A binding site that mixes acidic and hydrophobic side chains poses a chemical problem: covering nonpolar surface is favorable, but taking water away from a neighboring carboxylate is costly. The helices, strands and loops of this site on a DUF4783 domain-containing protein from Rhodanobacteraceae present such a mixture. The binder is a nanobody (VHH).

Target sequence: MHRMIAITMLFALLALPAFAQQDAEQQKIAYLIDSVATLQGATFIRNGTEYDAKHAADHMRLKLRFAGSRVKTAEDFITYCGTGSSISGIKYTIRFRDGRVVDSATFLLGKLAEYEIGHEDHALIPPVH

Starting nanobody: QVQLVESGGGLVRPGGSLRLSCAASGSTSNIVLMGWYRQAPGKQRELVARITSIGSIKYADSVKGRFTISRDNAKNAVYLQMNSLKPEDTAVYYCNAIRAGRPLKRYWGQGTQVTVSS

A model of the two together, with the target as the first chain:
Amino acid sequence: MHRMIAITMLFALLALPAFAQQDAEQQKIAYLIDSVATLQGATFIRNGTEYDAKHAADHMRLKLRFAGSRVKTAEDFITYCGTGSSISGIKYTIRFRDGRVVDSATFLLGKLAEYEIGHEDHALIPPVH
Amino acid sequence: QVQLVESGGGLVRPGGSLRLSCAASGSTSNIVLMGWYRQAPGKQRELVARITSIGSIKYADSVKGRFTISRDNAKNAVYLQMNSLKPEDTAVYYCNAIRAGRPLKRYWGQGTQVTVSS
Repeated sequence: MHRMIAITMLFALLALPAFAQQDAEQQKIAYLIDSVATLQGATFIRNGTEYDAKHAADHMRLKLRFAGSRVKTAEDFITYCGTGSSISGIKYTIRFRDGRVVDSATFLLGKLAEYEIGHEDHALIPPVH
Repeated sequence: QVQLVESGGGLVRPGGSLRLSCAASGSTSNIVLMGWYRQAPGKQRELVARITSIGSIKYADSVKGRFTISRDNAKNAVYLQMNSLKPEDTAVYYCNAIRAGRPLKRYWGQGTQVTVSS
């Protein structure tokens, strides 16, 4: 039973690797945007102006559309869409309910790490190669 | 490359407390997550607790309310306060760190023994 699934995954890896990798990266990007959209009790700061989580997520979606093909990976998304204004040079920051202020990129990199090790922890059985 | 050194393990009676410490050294500028896993004899390694550089925390259900993870970002150190220890907490405890990069890199300490026994 498990061999049938492995054969299918191997064929997809050999025949269409670019599409499989881009789909996986798009899933990571969606997770990152959702992490912003659902963050409770946080204030997003962009060029000195405060925004709620919904507006921050919408802004990241807008930046993603304008970035186009420059964003191929989740790390590209963080660089081009989640780090700061390219015009002003000012980094995006998040103020949490407890008053801590952190860079948006640092938050997003932490979420990406959680996503990736979350999948690894659930798959402590031998990984698919 | 990152090296992780655990300390604070030992022998303690049921109901007792221990505090584990882990310090990271080397290329530590981009450590975005640190945590603790444990492995008992004959069992698979399991997550105990993890914390991001921004303070986002996850605990295993079996330790919630008894264990507390904290992090000192300036020292790249992570701590695990273990209260109300039970015999089933007996294991080797491993420090873990994730460094941002392409790809993300995961590092492990050598482990510290915790034994909870009468």

All structures and outcomes here come from computational prediction, and none has been confirmed by experiment. Residues are numbered sequentially along each chain, not by an antibody scheme. Each round edits the parent sequence, meaning the best design so far. At the outset this is the starting nanobody, which cannot be placed reliably on the target.

## Round 1: R102D

R102D, in the binder's CDR3 loop, is predicted to weaken binding. The edit replaces a long, positive side chain with a short, negative one. Neither version has a dependable position on the target, so contacts cannot explain the difference. The parent sequence stays as it is.

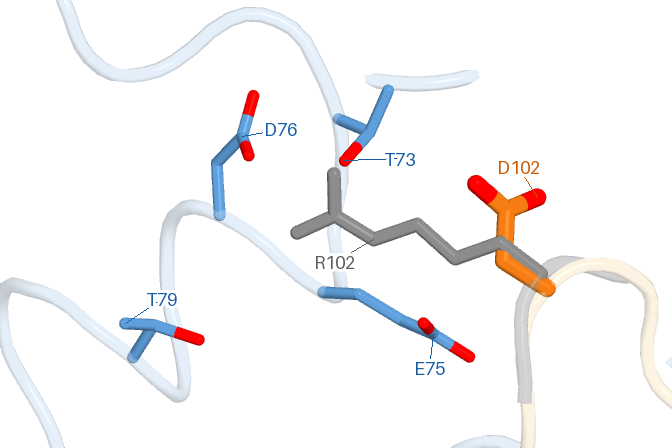
R102D is shown with the old side chain in gray, the new one in orange, and target residues T73, E75, D76 and T79 in blue. The close-ups each come from a single predicted structure, whose polar contacts are dashed; the text goes by what most predictions agree on, which may be fewer bonds.

## Round 2: R102L

With R102L, computed binding is essentially unchanged. Leucine removes the charge and offers a hydrophobic surface, yet the nanobody's placement remains uncertain. Simply removing the arginine appears insufficient, and the edit is not kept.

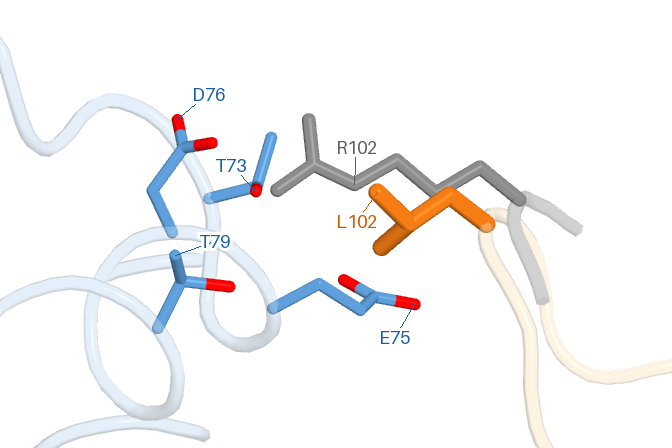
R102L is shown with target residues T73, E75, D76 and T79.

## Round 3: R102P

R102P comes out ahead in the prediction. The nanobody now takes up a well-defined position, with its P102 resting against target E75.

Proline's ring restricts backbone rotation and can reduce the cost of ordering a loop on binding. Since leucine is also neutral and nonpolar but brings no gain, loop shape is a likelier explanation than charge removal alone. R102P enters the parent sequence.

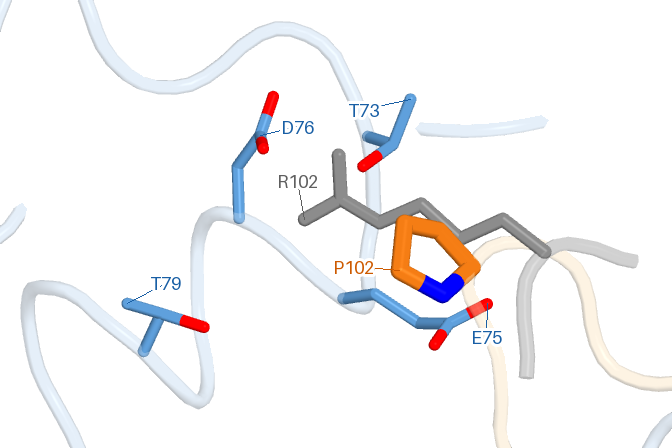
R102P is shown with target residues T73, E75, D76 and T79.

## Round 4: P102E

The P102E variant is expected to be a much weaker binder. The proline's contact with target E75 disappears along with any reliable placement. Glutamate probably frees the backbone while bringing negative charge toward an acidic residue, a reading that also fits the result for aspartate. Proline stays.

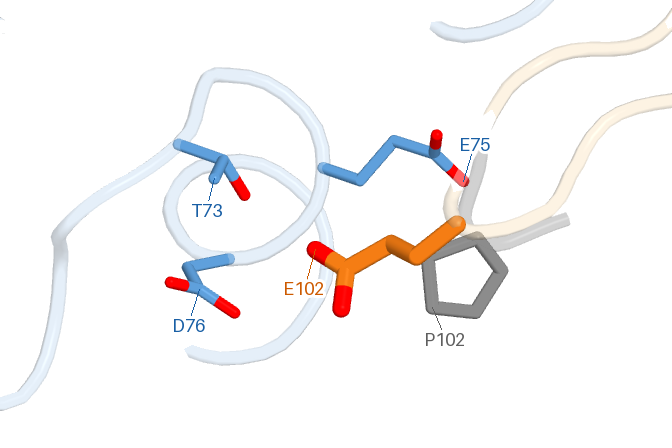
P102E, laid onto the earlier design's pose, is shown with target residues T73, E75 and D76.

## Round 5: L33M

Computed binding goes down with L33M, in CDR1. Methionine touches the same target helix residues as leucine, A113, E114 and I117, but elsewhere binder R106 loses its salt bridge to target D121.

The longer, more flexible side chain may seat the nanobody a little differently. An edit can keep its own neighbors and still disturb another part of the interface. Leucine is retained.

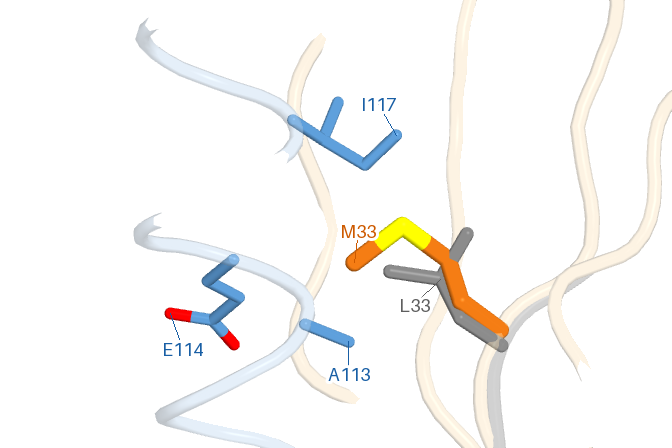
L33M is shown with target residues A113, E114 and I117.

## Round 6: T52L

T52L, in CDR2, is predicted to weaken binding greatly. The threonine lies against target E114, whereas the leucine variant finds no dependable binding position. Leucine both adds bulk and removes a hydroxyl, and this round alone cannot separate the two effects. The edit is dropped.

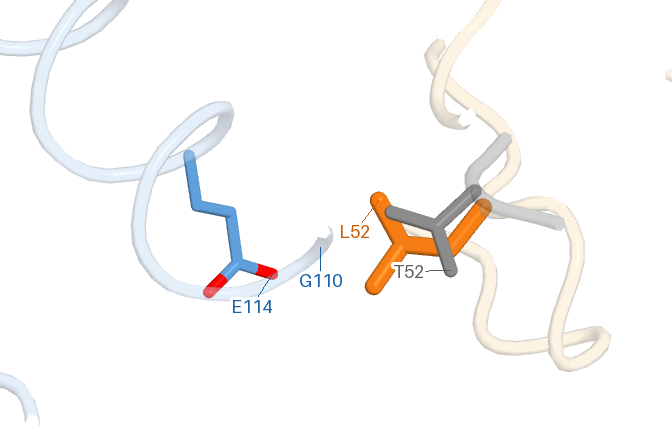
T52L is shown with target residues G110 and E114.

## Round 7: R106T

R106T, in CDR3, comes out behind in the prediction. In the parent sequence, the arginine lies along target I117 and forms salt bridges with target E120 and D121. With threonine, the arrangement of the complex becomes uncertain. A short, neutral side chain presumably lacks both the reach and the charge to engage those carboxylates, and arginine stays.

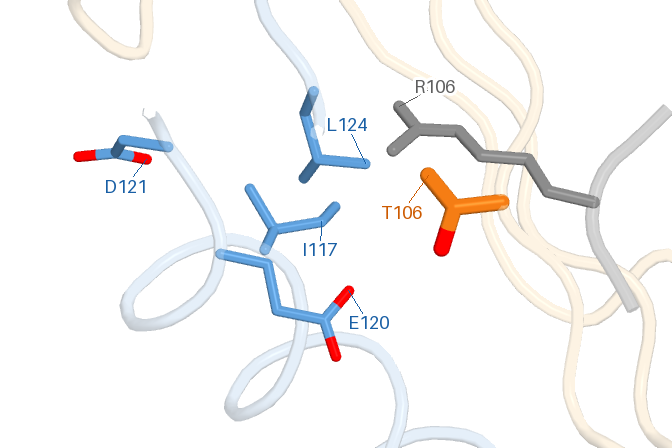
R106T is shown with target residues I117, E120, D121 and L124.

## Round 8: L33R

With L33R, computed binding goes down sharply. Leucine's contacts with target A113, E114 and I117 give way to a complex with no reliable geometry.

An arginine near a glutamate might look attractive, but the alanine and isoleucine make this patch largely nonpolar. Burying a large, charged group there probably costs more than an ion pair could repay. The parent sequence keeps L33.

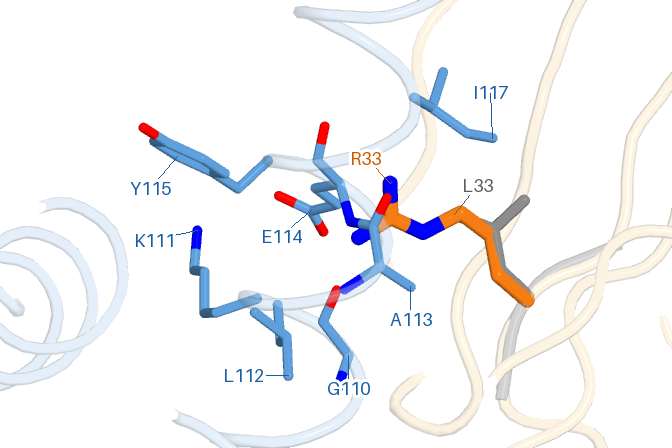
L33R, laid onto the earlier design's pose, is shown with target residues including A113, E114 and I117.

## Round 9: S29F

S29F, in CDR1, leaves predicted binding about where it was. Neither serine nor phenylalanine makes a consistent contact with the target. Belonging to a CDR does not put a residue in the interface, and the added ring seems to have nothing to cover. The edit is not carried forward.

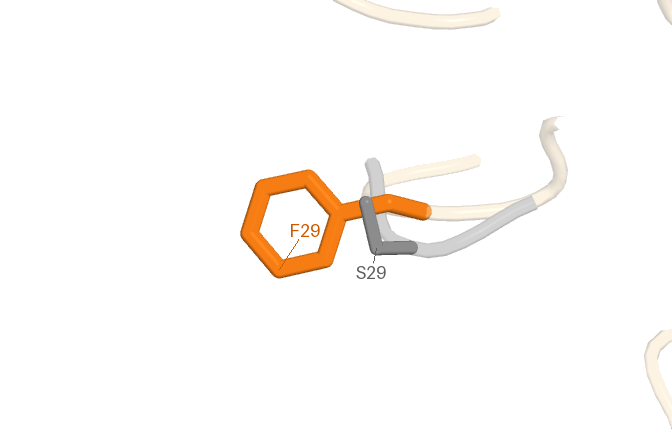
S29F is shown with no target residue close enough to be drawn.

## Round 10: R106L

R106L is expected to give a far weaker binder. The arginine's contact with target I117 and its salt bridges to E120 and D121 are lost, and the nanobody can no longer be placed with confidence. Leucine could in principle suit the isoleucine, but it offers the carboxylates nothing, which suggests that hydrophobic contact is not enough here. R106 remains.

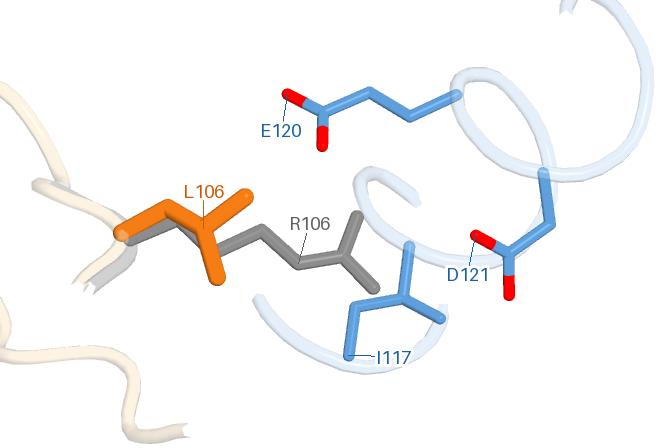
R106L, laid onto the earlier design's pose, is shown with target residues I117, E120 and D121.

## Round 11: L104Y

L104Y, in CDR3, comes out far behind in the prediction. The leucine has two roles: its backbone hydrogen-bonds to target E75, and its side chain meets target L112. The tyrosine variant has no settled position.

Tyrosine has the same backbone groups, so the likely trouble is a ring too large or too polar for the space, which could also pull the backbone off its partner. Leucine is kept.

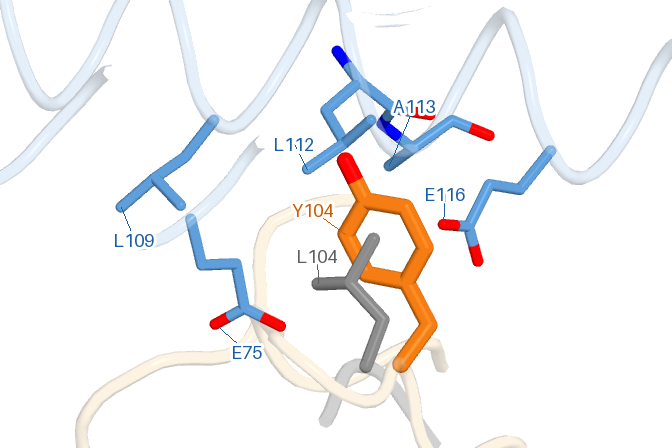
L104Y, laid onto the earlier design's pose, is shown with target residues E75, L109, L112, A113 and E116.

## Round 12: S56V

Computed binding holds roughly steady with S56V, in CDR2. Serine hydrogen-bonds to target E114, while valine only grazes it. That bond apparently adds little, as is common where water can serve equally well as a partner. The parent sequence is unchanged.

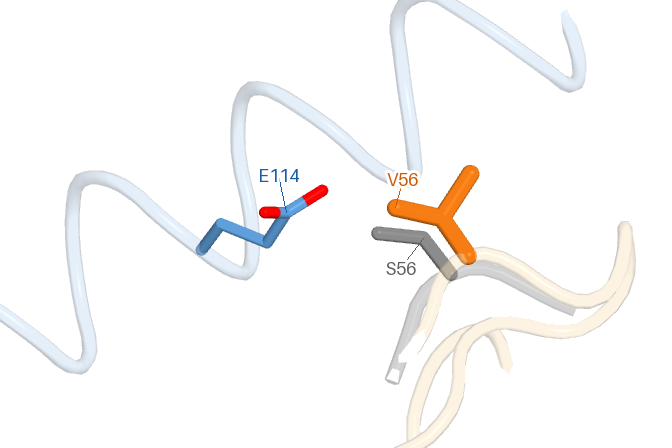
S56V is shown with target residue E114.

## Round 13: R106Y

R106Y is predicted to weaken binding. In place of arginine's contacts with target I117, E120 and D121, there is again no well-defined complex. Tyrosine is long and can donate a hydrogen bond, but it is neutral. Small polar, aliphatic and aromatic replacements have now all fallen behind, pointing to positive charge as the missing property. Arginine is retained.

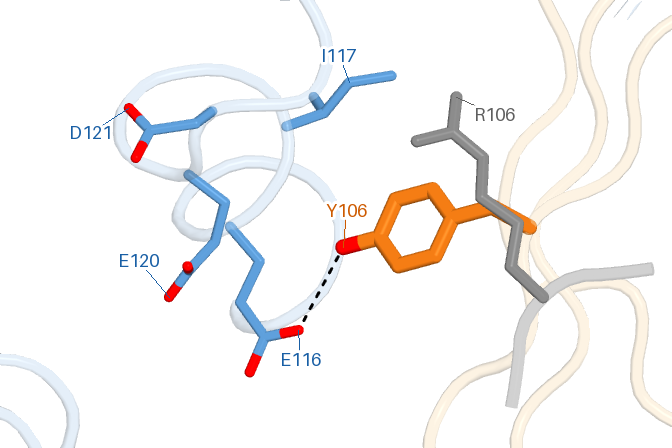
R106Y is shown with target residues E116, I117, E120 and D121.

## Round 14: V32I

Computed binding goes up with V32I, in CDR1. Valine only just reaches target L109 and A113, whereas isoleucine sits firmly against both. The extra carbon probably closes a small gap over this nonpolar part of the helix while preserving valine's branched shape. V32I joins R102P in the parent sequence.

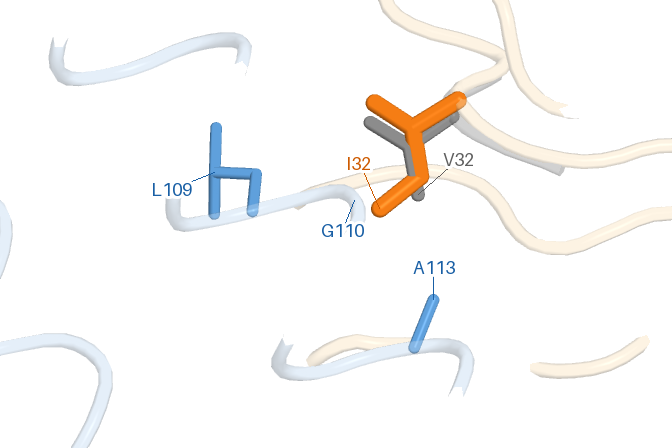
V32I is shown with target residues L109, G110 and A113.

## Round 15: R50Y

The R50Y variant, edited in CDR2, is expected to be a much stronger binder. Arginine lies against target E114 and forms a salt bridge with it. Tyrosine stays against E114, hydrogen-bonds to it and also covers target I117.

The effects spread. Binder framework residue Y37 now contacts and hydrogen-bonds to target E120, while binder S56 loses its bond to target E114 and binder P102 leaves target E75.

Tyrosine seems to suit this mixed surface, with a hydroxyl for the carboxylate and a ring for the isoleucine. Some of the gain may also come from the resettling of the interface. A salt bridge is therefore not automatically the best use of a position. R50Y is carried forward.

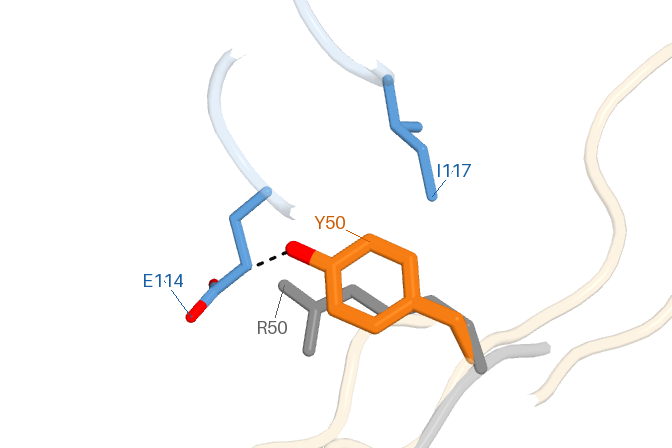
R50Y is shown with target residues E114 and I117.

## Round 16: R106L

R106L, now made in the updated parent sequence, again comes out far behind in the prediction. This time the variant has a defined position, so the changes can be traced. The salt bridge to target E120 is replaced by a nonpolar contact with target L124, and binder Y37 loses both its hydrogen bond and its packing with E120.

The arginine may help hold that glutamate where Y37 can reach it, and the new contact evidently does not compensate. R106 stays.

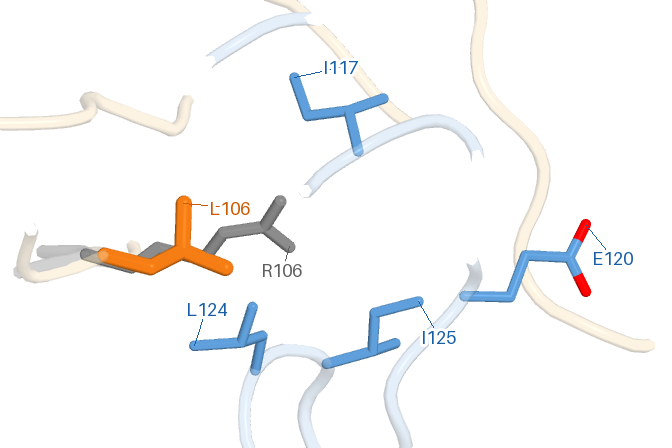
R106L is shown with target residues I117, E120, L124 and I125.

## Round 17: T52V

T52V makes no clear difference to computed binding. Valine keeps threonine's contact with target E114 and adds one with target G110, and binder S56 regains its hydrogen bond to E114. Additional contacts need not improve a prediction.

Valine is about the size of threonine but has no hydroxyl, so the large loss with T52L probably arises from leucine's size or shape. The edit is not adopted.

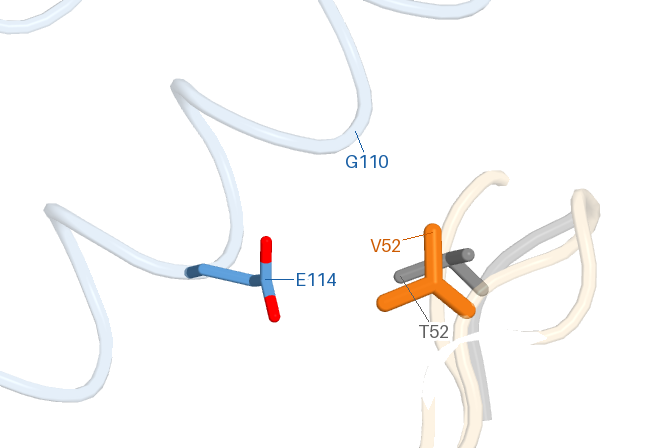
T52V is shown with target residues G110 and E114.

## Round 18: P103H

P103H, in CDR3, comes out about level in the prediction. Both residues make only glancing contact with target E75. Unlike its neighbor at binder position 102, this proline shows no sign of a special role. The parent sequence stands.

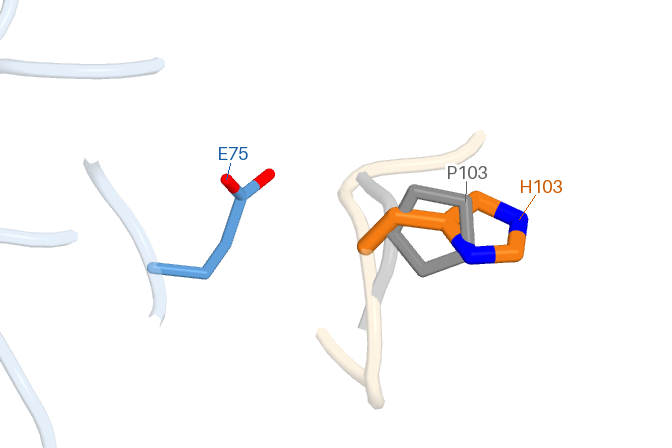
P103H is shown with target residue E75.

## What this target wants

The best design overall is V32I+R50Y+R102P, which is predicted to bind far more strongly than the starting nanobody and has a confidently modelled interface.

Final sequence: QVQLVESGGGLVRPGGSLRLSCAASGSTSNIILMGWYRQAPGKQRELVAYITSIGSIKYADSVKGRFTISRDNAKNAVYLQMNSLKPEDTAVYYCNAIRAGPPLKRYWGQGTQVTVSS

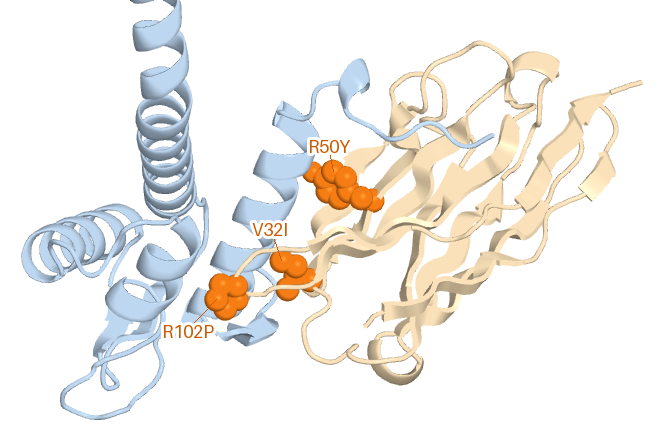
The whole final complex is shown with the target in pale blue, the binder in pale orange, and the side chains that differ from the start as orange spheres.

The predictions favor closely fitted nonpolar side chains over the target helix face formed by L109, L112, A113 and I117. Binder I32, L33 and L104 provide these, supported by L47, I98 and A100, which no edit tests. Isoleucine is preferred to valine at binder position 32, and leucine to the alternatives tried at 33 and 104.

The target's acidic residues call for different partners. At target E114, the predictions favor binder Y50, which combines a hydrogen bond with nonpolar contact, and a compact threonine or valine at binder position 52. Target E120 is best served by the positive charge of binder R106, accompanied by a hydrogen bond from Y37. Target E75 takes a backbone hydrogen bond from binder L104. Proline is favored at binder position 102, probably for loop shape, although it no longer rests against the target in the final complex.

Other modelled contacts are of untested importance. Binder I54 meets target F107 and hydrogen-bonds through its backbone to target R100, while binder framework residues Q44, R45, Y94 and W108 engage the target's tail from H122 to V128.

The predictions argue against acidic residues at binder position 102, neutral replacements at 106, arginine or methionine at 33, and added bulk at 52 or 104. The edits tried at binder positions 29, 56 and 103 are tolerated but bring no predicted gain.